# Nanobody design against a Chloroflexota ester cyclase

The target is an ester cyclase from a Chloroflexota bacterium: MKKPIEDNLHLNVNVLDAYLYYALHSYPMASHEGDQHMRESTWETNKVLLLQLFEQAIHRGNLAIVDEIFSNDFLDHSTPGQPAGPQGVKDYFISIRTGFPDMRVAIDDIIAEGDRVVVRTTWHGTHQGTYEGVPPTGRQAARTLIQIFRIRDGRIVEEWNEGGGLLDSVQKDSR

Starting nanobody, numbered sequentially along the chain: DVQLQASGGGSVQAGGSLRLSCVASQNIFSAALVGWYRQVPGSQRERVALIFLDKTGYAGSVEGRFTISRDNAKNSIYLQMNNLKPEDSAVYYCRAVFRRAYWGQGTQVTVSS

Co-folded model of the target and the binder:
């Protein structure tokens, strides 16, 4: 049997290497004060922000990064009832790490335009703790998620997202 | 409010070595995408070497000759430049990106044949 797609699900190794390669082999930069290169600097800055979010908050458990990069006015439009600001985001990451202590996020695409970043991700982990009221099953969980972030003044202010639930892949055939 | 100060440039003959340093006024390099860039007058600034988290990357023209490193305790990054060529002559800049981009002042490197 062929090995599972473990190598394709490792975040940062593949996406980070591609980003570094692209950044080092793209067209030369003008001065950072040039009009067209100010726009390129902005999208680079916004992408770095999202790469740090997943690496620090999910893979390393450094939730303090959320206070650095989310606005106090932050709103996730796709999560009704989540409190505004960074605390709701931290609570969400805590719940993920509790249910899936080995959670890894692979960034499959990251696209920036203007003040928005779109991230397409694959999440993979083992259901080893209670998550959304469901006791651990020991099964592998996976989902794909598309998130749109709006960034203002170097901080994330809004989010929209679509994707499957982590428990969809661990619960018995209820499709 | 974050200041980057690049230093260590100078004149050397081809085949020589130089080591550039960049010091930050605050602890920024551990979380940032950091790197060295260079610019020849009349040309666009080009990327030379980058660090992000645990990964490094180099422009093809310097790979194997240049080494980027970071010392978080000293809020510093470095560029060790070996086997320098006249084509490496440029003003070198350090840069850090976290929430916004910060640039150091340039330091001139001149390699004579």

All structures and binding outcomes here are computed predictions, and none comes from an assay.

## CDR2 and its charged neighbours

The Asp54→Ala variant is predicted to bring no gain and no loss, so the starting design stays. Asp54 forms a salt bridge with target Arg60, whereas alanine only grazes target Glu6. The bridge seems dispensable, though new contacts from binder Arg99 to target Glu68 and Ile69 may compensate.

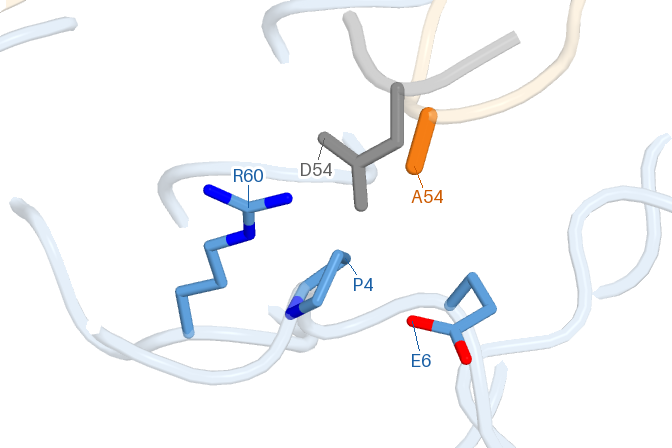
Asp54→Ala near target Glu6 and Arg60, with the old side chain in gray, the new one in orange and target residues in blue. Dashes in these pictures mark polar contacts in a single prediction; a bond that most other predictions lack is treated as absent in the text.

Lys55→Arg is worth a look, because it improves predicted binding. The lysine rests against target Val13 and Leu16. Arginine keeps Leu16 and adds a salt bridge to target Asp17, probably helped by its longer reach and broad guanidinium group. Binder Phe52 and Leu53 also gain contacts, and this becomes the best design so far.

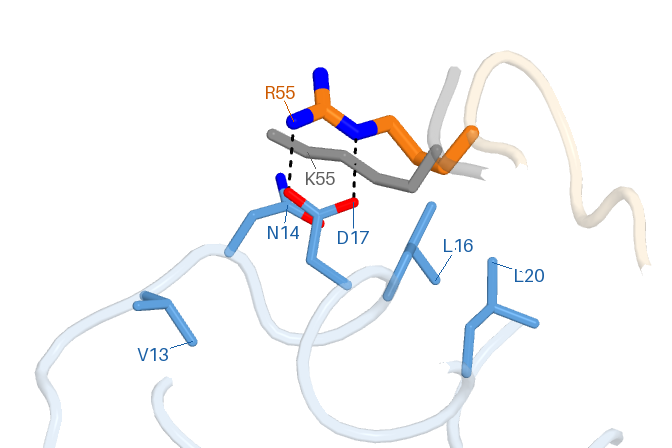
Lys55→Arg beside target Val13, Leu16 and Asp17.

## CDR2 and CDR3 along the target helices

With Leu50→His + Val97→Tyr + Arg100→Glu, predicted binding comes out far weaker than for the best design so far. In CDR2, His50 keeps target Leu24 but loses Leu20. In CDR3, Tyr97 trades target Thr45 for Ala23, and Glu100 has no lasting contact where arginine brushed Thr45. The binder shifts, and its Arg47 loses a hydrogen bond to the backbone of target Ala23. Polarity at 50 or bulk at 97 could be responsible, but neither is tested alone.

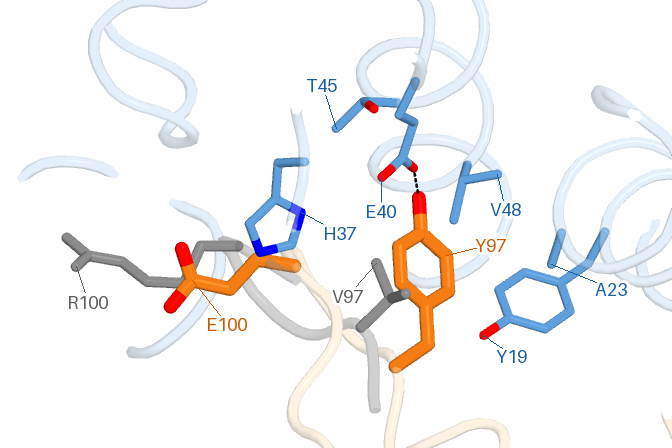
Val97→Tyr and Arg100→Glu near target Ala23, Thr45 and Val48.

The Arg95→His variant is set against the best design so far, and its computed binding is inferior. Arg95, in CDR3, makes a salt bridge with target Glu44. Histidine, shorter and mostly uncharged, finds no steady partner, suggesting that this site needs both reach and positive charge.

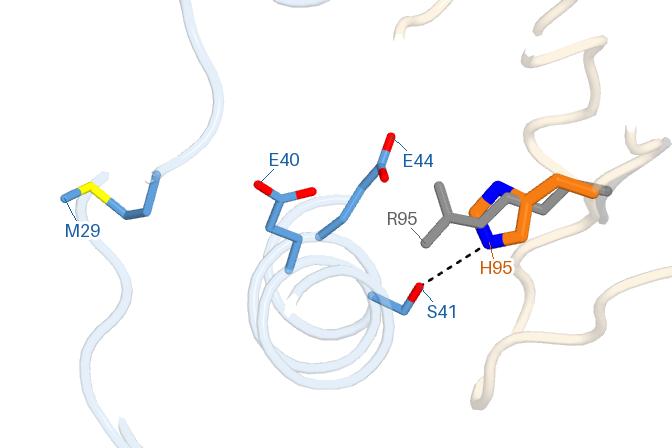
Arg95→His near target Ser41 and Glu44.

With Ala59→Ser, the binder is expected to bind much as before, so the change is not kept. Both residues only skim target Leu24, leaving little for an added hydroxyl to do at this edge of CDR2.

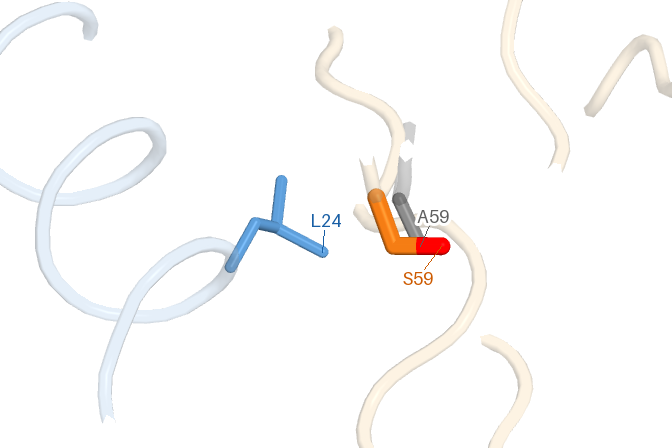
Ala59→Ser beside target Leu24.

The Arg55→Trp variant is one to drop, with weaker predicted binding. Tryptophan lies against target Leu16 and Leu20 but gives up the Asp17 salt bridge, while binder Phe52 loses target Val48 and Leu51. The large ring apparently cannot replace the ion pair and may unsettle its neighbours.

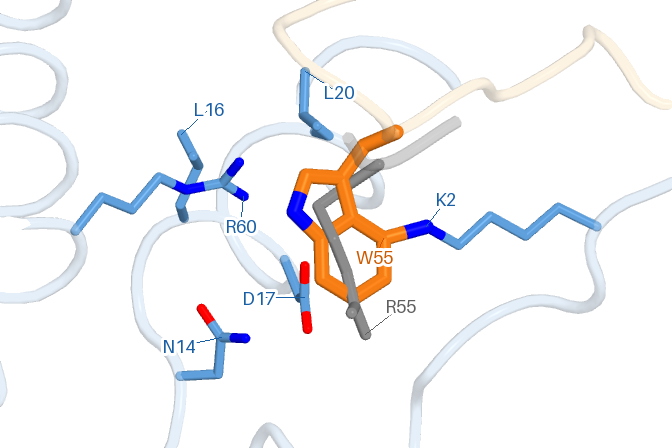
Arg55→Trp among target Leu16, Asp17 and Leu20.

Asp54→Leu deserves a look, because it impairs modelled binding. The salt bridge to target Arg60 goes, but alanine lost that without penalty. Here binder Phe52 also loses target Leu20, and binder Leu53 loses Arg60, so a bulkier hydrophobic side chain may disturb how the loop sits.

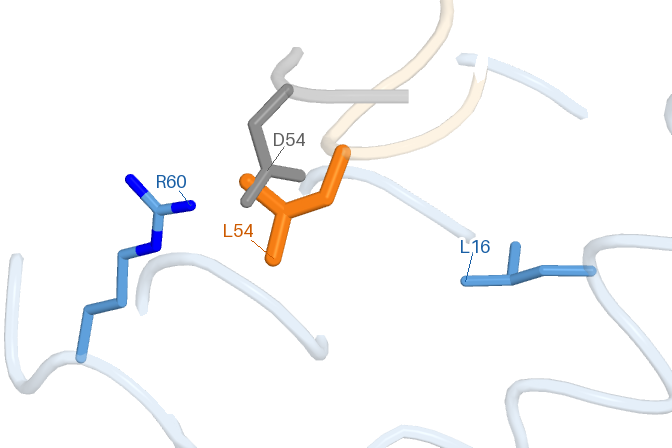
Asp54→Leu near target Leu16 and Arg60.

## CDR1 and CDR3 around target Glu68

With Arg99→Pro, predicted binding comes out far weaker. Arg99 lies against target Gly154 and Arg155, despite sharing the latter's charge. The proline variant cannot be placed reliably on the target, so contacts offer no explanation. Proline may force CDR3 into an unsuitable shape.

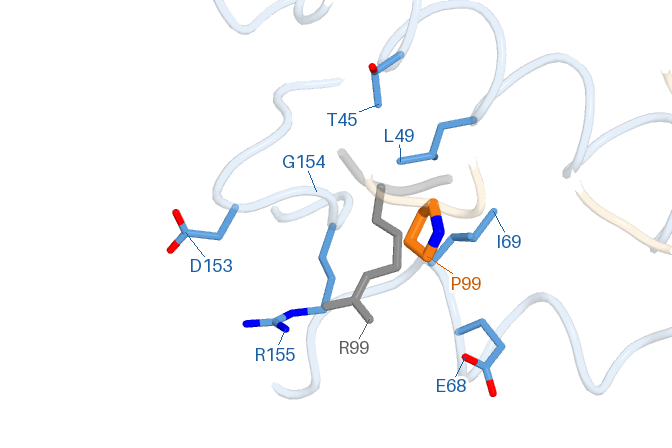
Arg99→Pro near target Glu68, Gly154 and Arg155.

The Ala31→Lys variant, compared with the best design so far, shows superior computed binding and takes its place. This CDR1 position keeps its backbone hydrogen bond to target Gln52, and lysine adds a salt bridge to target Glu68. The likely benefit is a new ion pair that leaves the existing bond intact.

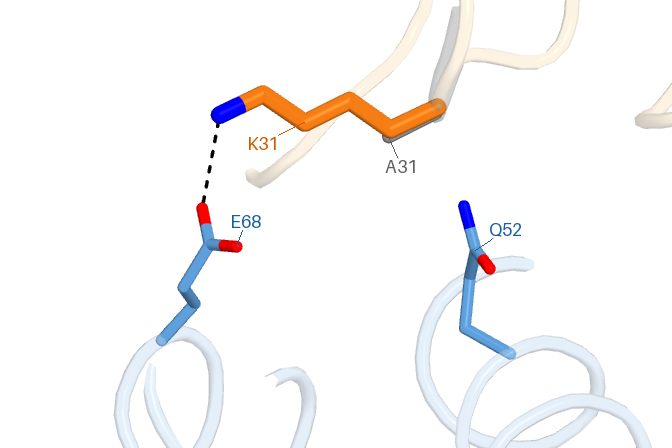
Ala31→Lys with target Gln52 and Glu68.

With Phe98→Ile, the binder is expected to bind far less tightly. The phenyl ring sits against target Ile65, Glu68 and Ile69, while isoleucine only brushes target Thr45 and Val48. Binder Arg99 also loses its hold on the target's Asp153–Arg155 stretch. Hydrophobicity alone seems insufficient, and the ring may anchor this part of CDR3.

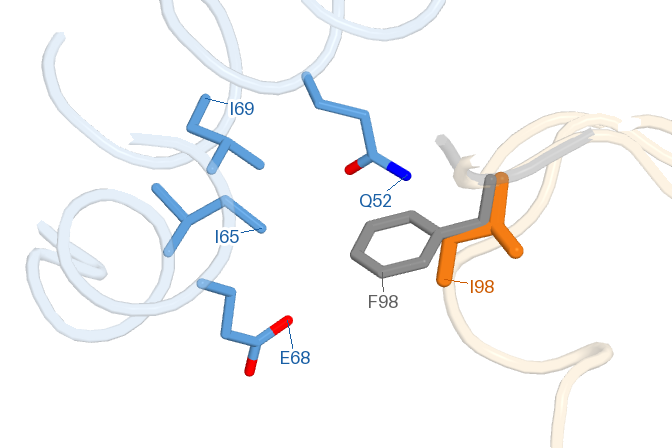
Phe98→Ile near target Ile65, Glu68 and Ile69.

The Leu53→Ile + Val97→Ala + Arg99→Lys variant is a keeper, predicted to bind better, and all three changes carry forward. Ile53 retains target Leu16 and Glu55 and exchanges Gln56 and Arg60 for Gln52. Ala97 merely skims target Thr45 and Val48, which valine pressed against. Lys99 hydrogen-bonds to the backbone of target Glu68 instead of Asp153 and Gly154, and remains near positive Arg155. Framework Gln44 also gains a hydrogen bond to the backbone of target Met29. This design alone cannot say which change matters.

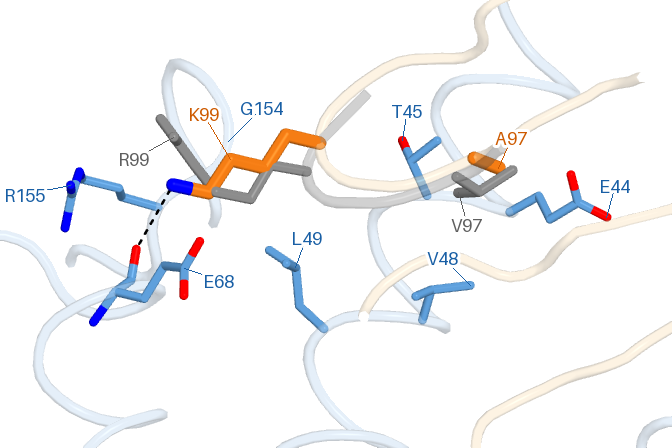
Arg99→Lys and Val97→Ala near target Thr45, Val48, Glu68 and Gly154.

## CDR2 around target Leu16 and Gln52

Ile53→Val + Tyr58→Phe + Phe98→Leu merits a look, because it greatly impairs predicted binding. Val53 loses target Gln52, and Phe58 brushes target Leu24 and His25 just as tyrosine does. Leu98 gives up the ring's contacts with target Leu49, Glu68 and Ile69. That echoes the isoleucine result at 98, though the smaller residue at 53 may contribute.

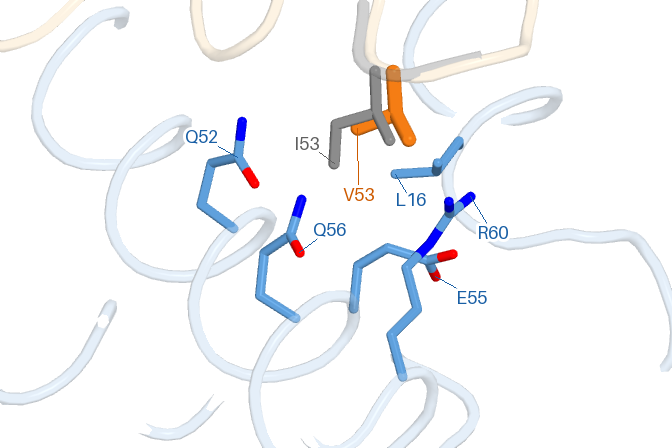
Ile53→Val near target Leu16, Gln52 and Glu55.

With Tyr58→Gln, computed binding comes out about equal to that of the best design so far, and tyrosine stays. Both side chains make only glancing contact around target Leu24, so the ring seems to add little.

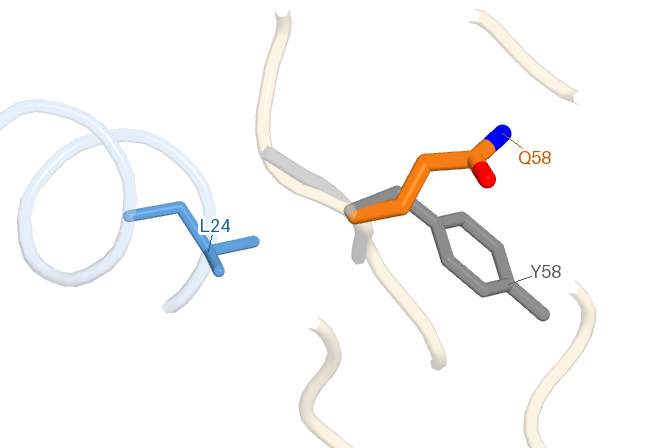
Tyr58→Gln beside target Leu24.

The Phe52→His + Gly57→Arg + Tyr58→Val variant is set against the best design so far, and its predicted binding is far inferior. Phe52 nestles among target Leu16, Leu20, Val48, Leu51 and Gln52, of which histidine keeps only Leu51. Arg57 reaches target Leu20 and Tyr21, where glycine made little contact, and Val58 stays peripheral. A polar ring in that greasy site is the likeliest cause, although it is not isolated.

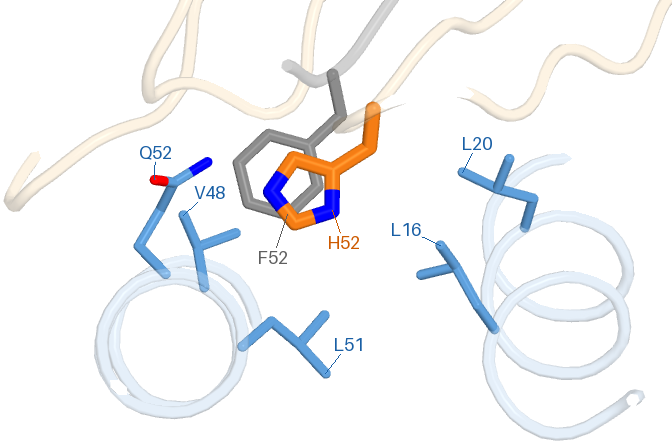
Phe52→His among target Leu16, Leu20, Val48, Leu51 and Gln52.

With Ile53→Leu, the binder is expected to bind far more weakly. Leucine keeps target Leu16 and Glu55 but loses Gln52, and binder Gln44 loses its hydrogen bond to target Met29. This reversal isolates one of the three changes adopted together and shows that isoleucine matters in this background. Its branching near the backbone may suit the site, though such modest contact differences hardly explain so large a drop.

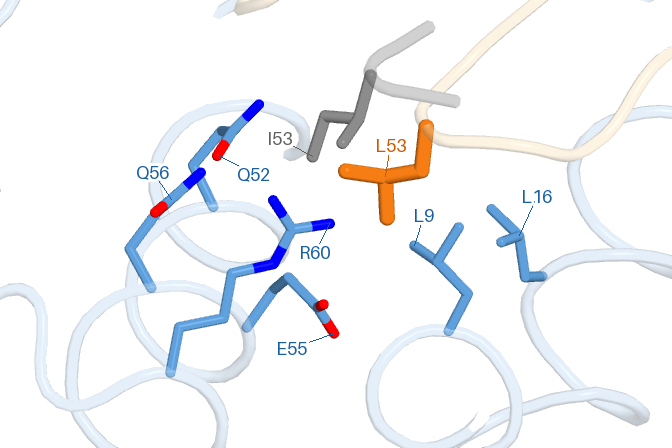
Ile53→Leu near target Leu16, Gln52 and Glu55.

The Leu50→Pro + Arg55→Lys + Arg100→Ser variant is one to drop, as its modelled binding is worse. Pro50 still meets target Leu20 and Leu24, and Ser100 remains marginal at target Thr45. Lys55 loses the salt bridge to target Asp17, consistent with the earlier preference for arginine. Framework Gln44, Arg45 and Arg47 also lose hydrogen bonds to the backbone of target Met29 and Tyr27, so the cost may be shared.

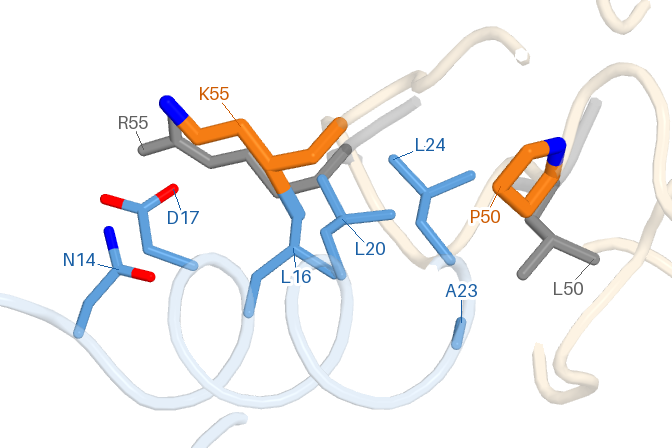
Arg55→Lys and Leu50→Pro near target Asp17, Leu20 and Leu24.

Ile53→Gln + Thr56→Ile + Tyr58→Leu is worth a look, because it sharply reduces predicted binding. Gln53 hydrogen-bonds to target Gln52 and Gln56 but loses Glu55, while positions 56 and 58 still only graze target Leu20 and Leu24. Binder Gln44 again loses its bond to target Met29. The new hydrogen bonds may not repay the loss of isoleucine's fit, though the other changes cannot be excluded.

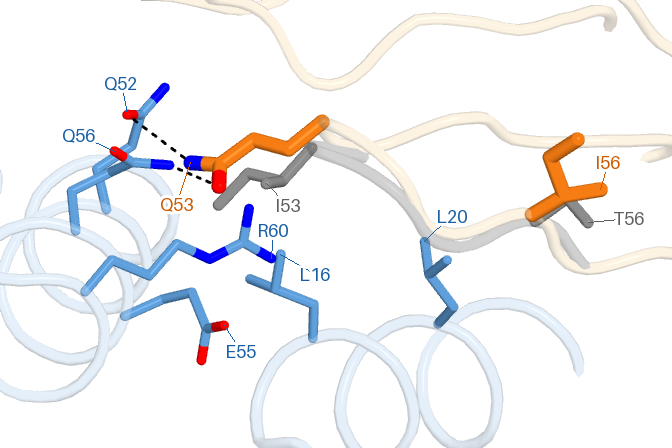
Ile53→Gln and Thr56→Ile near target Leu20, Gln52, Glu55 and Gln56.

With Asp54→Lys, predicted binding comes out far weaker than for the best design so far. The salt bridge with target Arg60 gives way to neighbouring positive charges, and binder Lys31, Gln44 and Arg55 each lose contact elsewhere. Taken with alanine and leucine, this suggests that added bulk is unwelcome here and repulsion makes it worse.

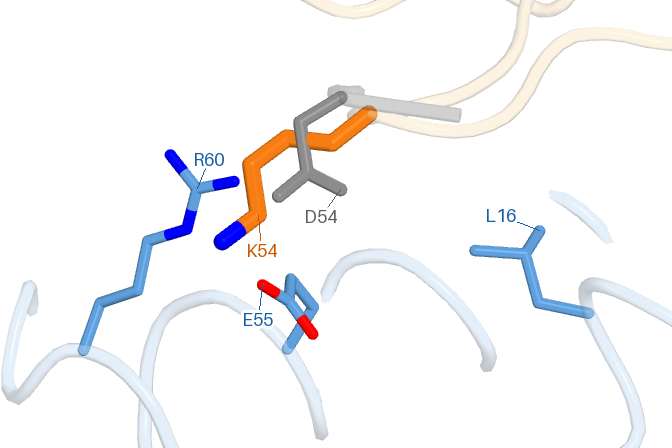
Asp54→Lys near target Glu55 and Arg60.

## The whole interface

The best design overall carries Ala31→Lys + Leu53→Ile + Lys55→Arg + Val97→Ala + Arg99→Lys. It is predicted to bind far better than the starting nanobody, with a confidently modelled interface.

Final sequence: DVQLQASGGGSVQAGGSLRLSCVASQNIFSKALVGWYRQVPGSQRERVALIFIDRTGYAGSVEGRFTISRDNAKNSIYLQMNNLKPEDSAVYYCRAAFKRAYWGQGTQVTVSS

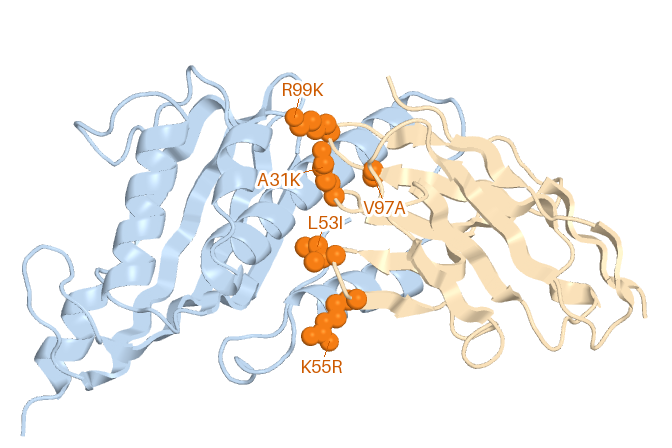
The final complex, with the target in pale blue, the binder in pale orange and side chains that differ from the start as orange spheres.

The predictions favor a well-fitted hydrophobic core. On the binder, that means Phe98 against target Leu49, Glu68 and Ile69, and Ile53 against target Leu16, Gln52 and Glu55. Phe52 and Leu50 cover the target's leucine-rich helical face, though they were changed only in combinations. Framework Tyr37, Gln44, Arg45, Arg47 and Trp103 gather around target Met29 and were never varied.

Around that core, the predictions favor long positive side chains facing the target's acids: Lys31 for Glu68, Arg55 for Asp17 and Arg95 for Glu44. Binder position 54, facing target Arg60, suits aspartate or alanine, while 58 and 59 appear more forgiving.

They argue against bulk or positive charge at binder position 54, proline at 99, aliphatic replacements for Phe98, and giving up the salt bridges at 55 and 95. Even swapping Ile53 for leucine carries a large predicted cost, so shape appears to matter as much as chemical class.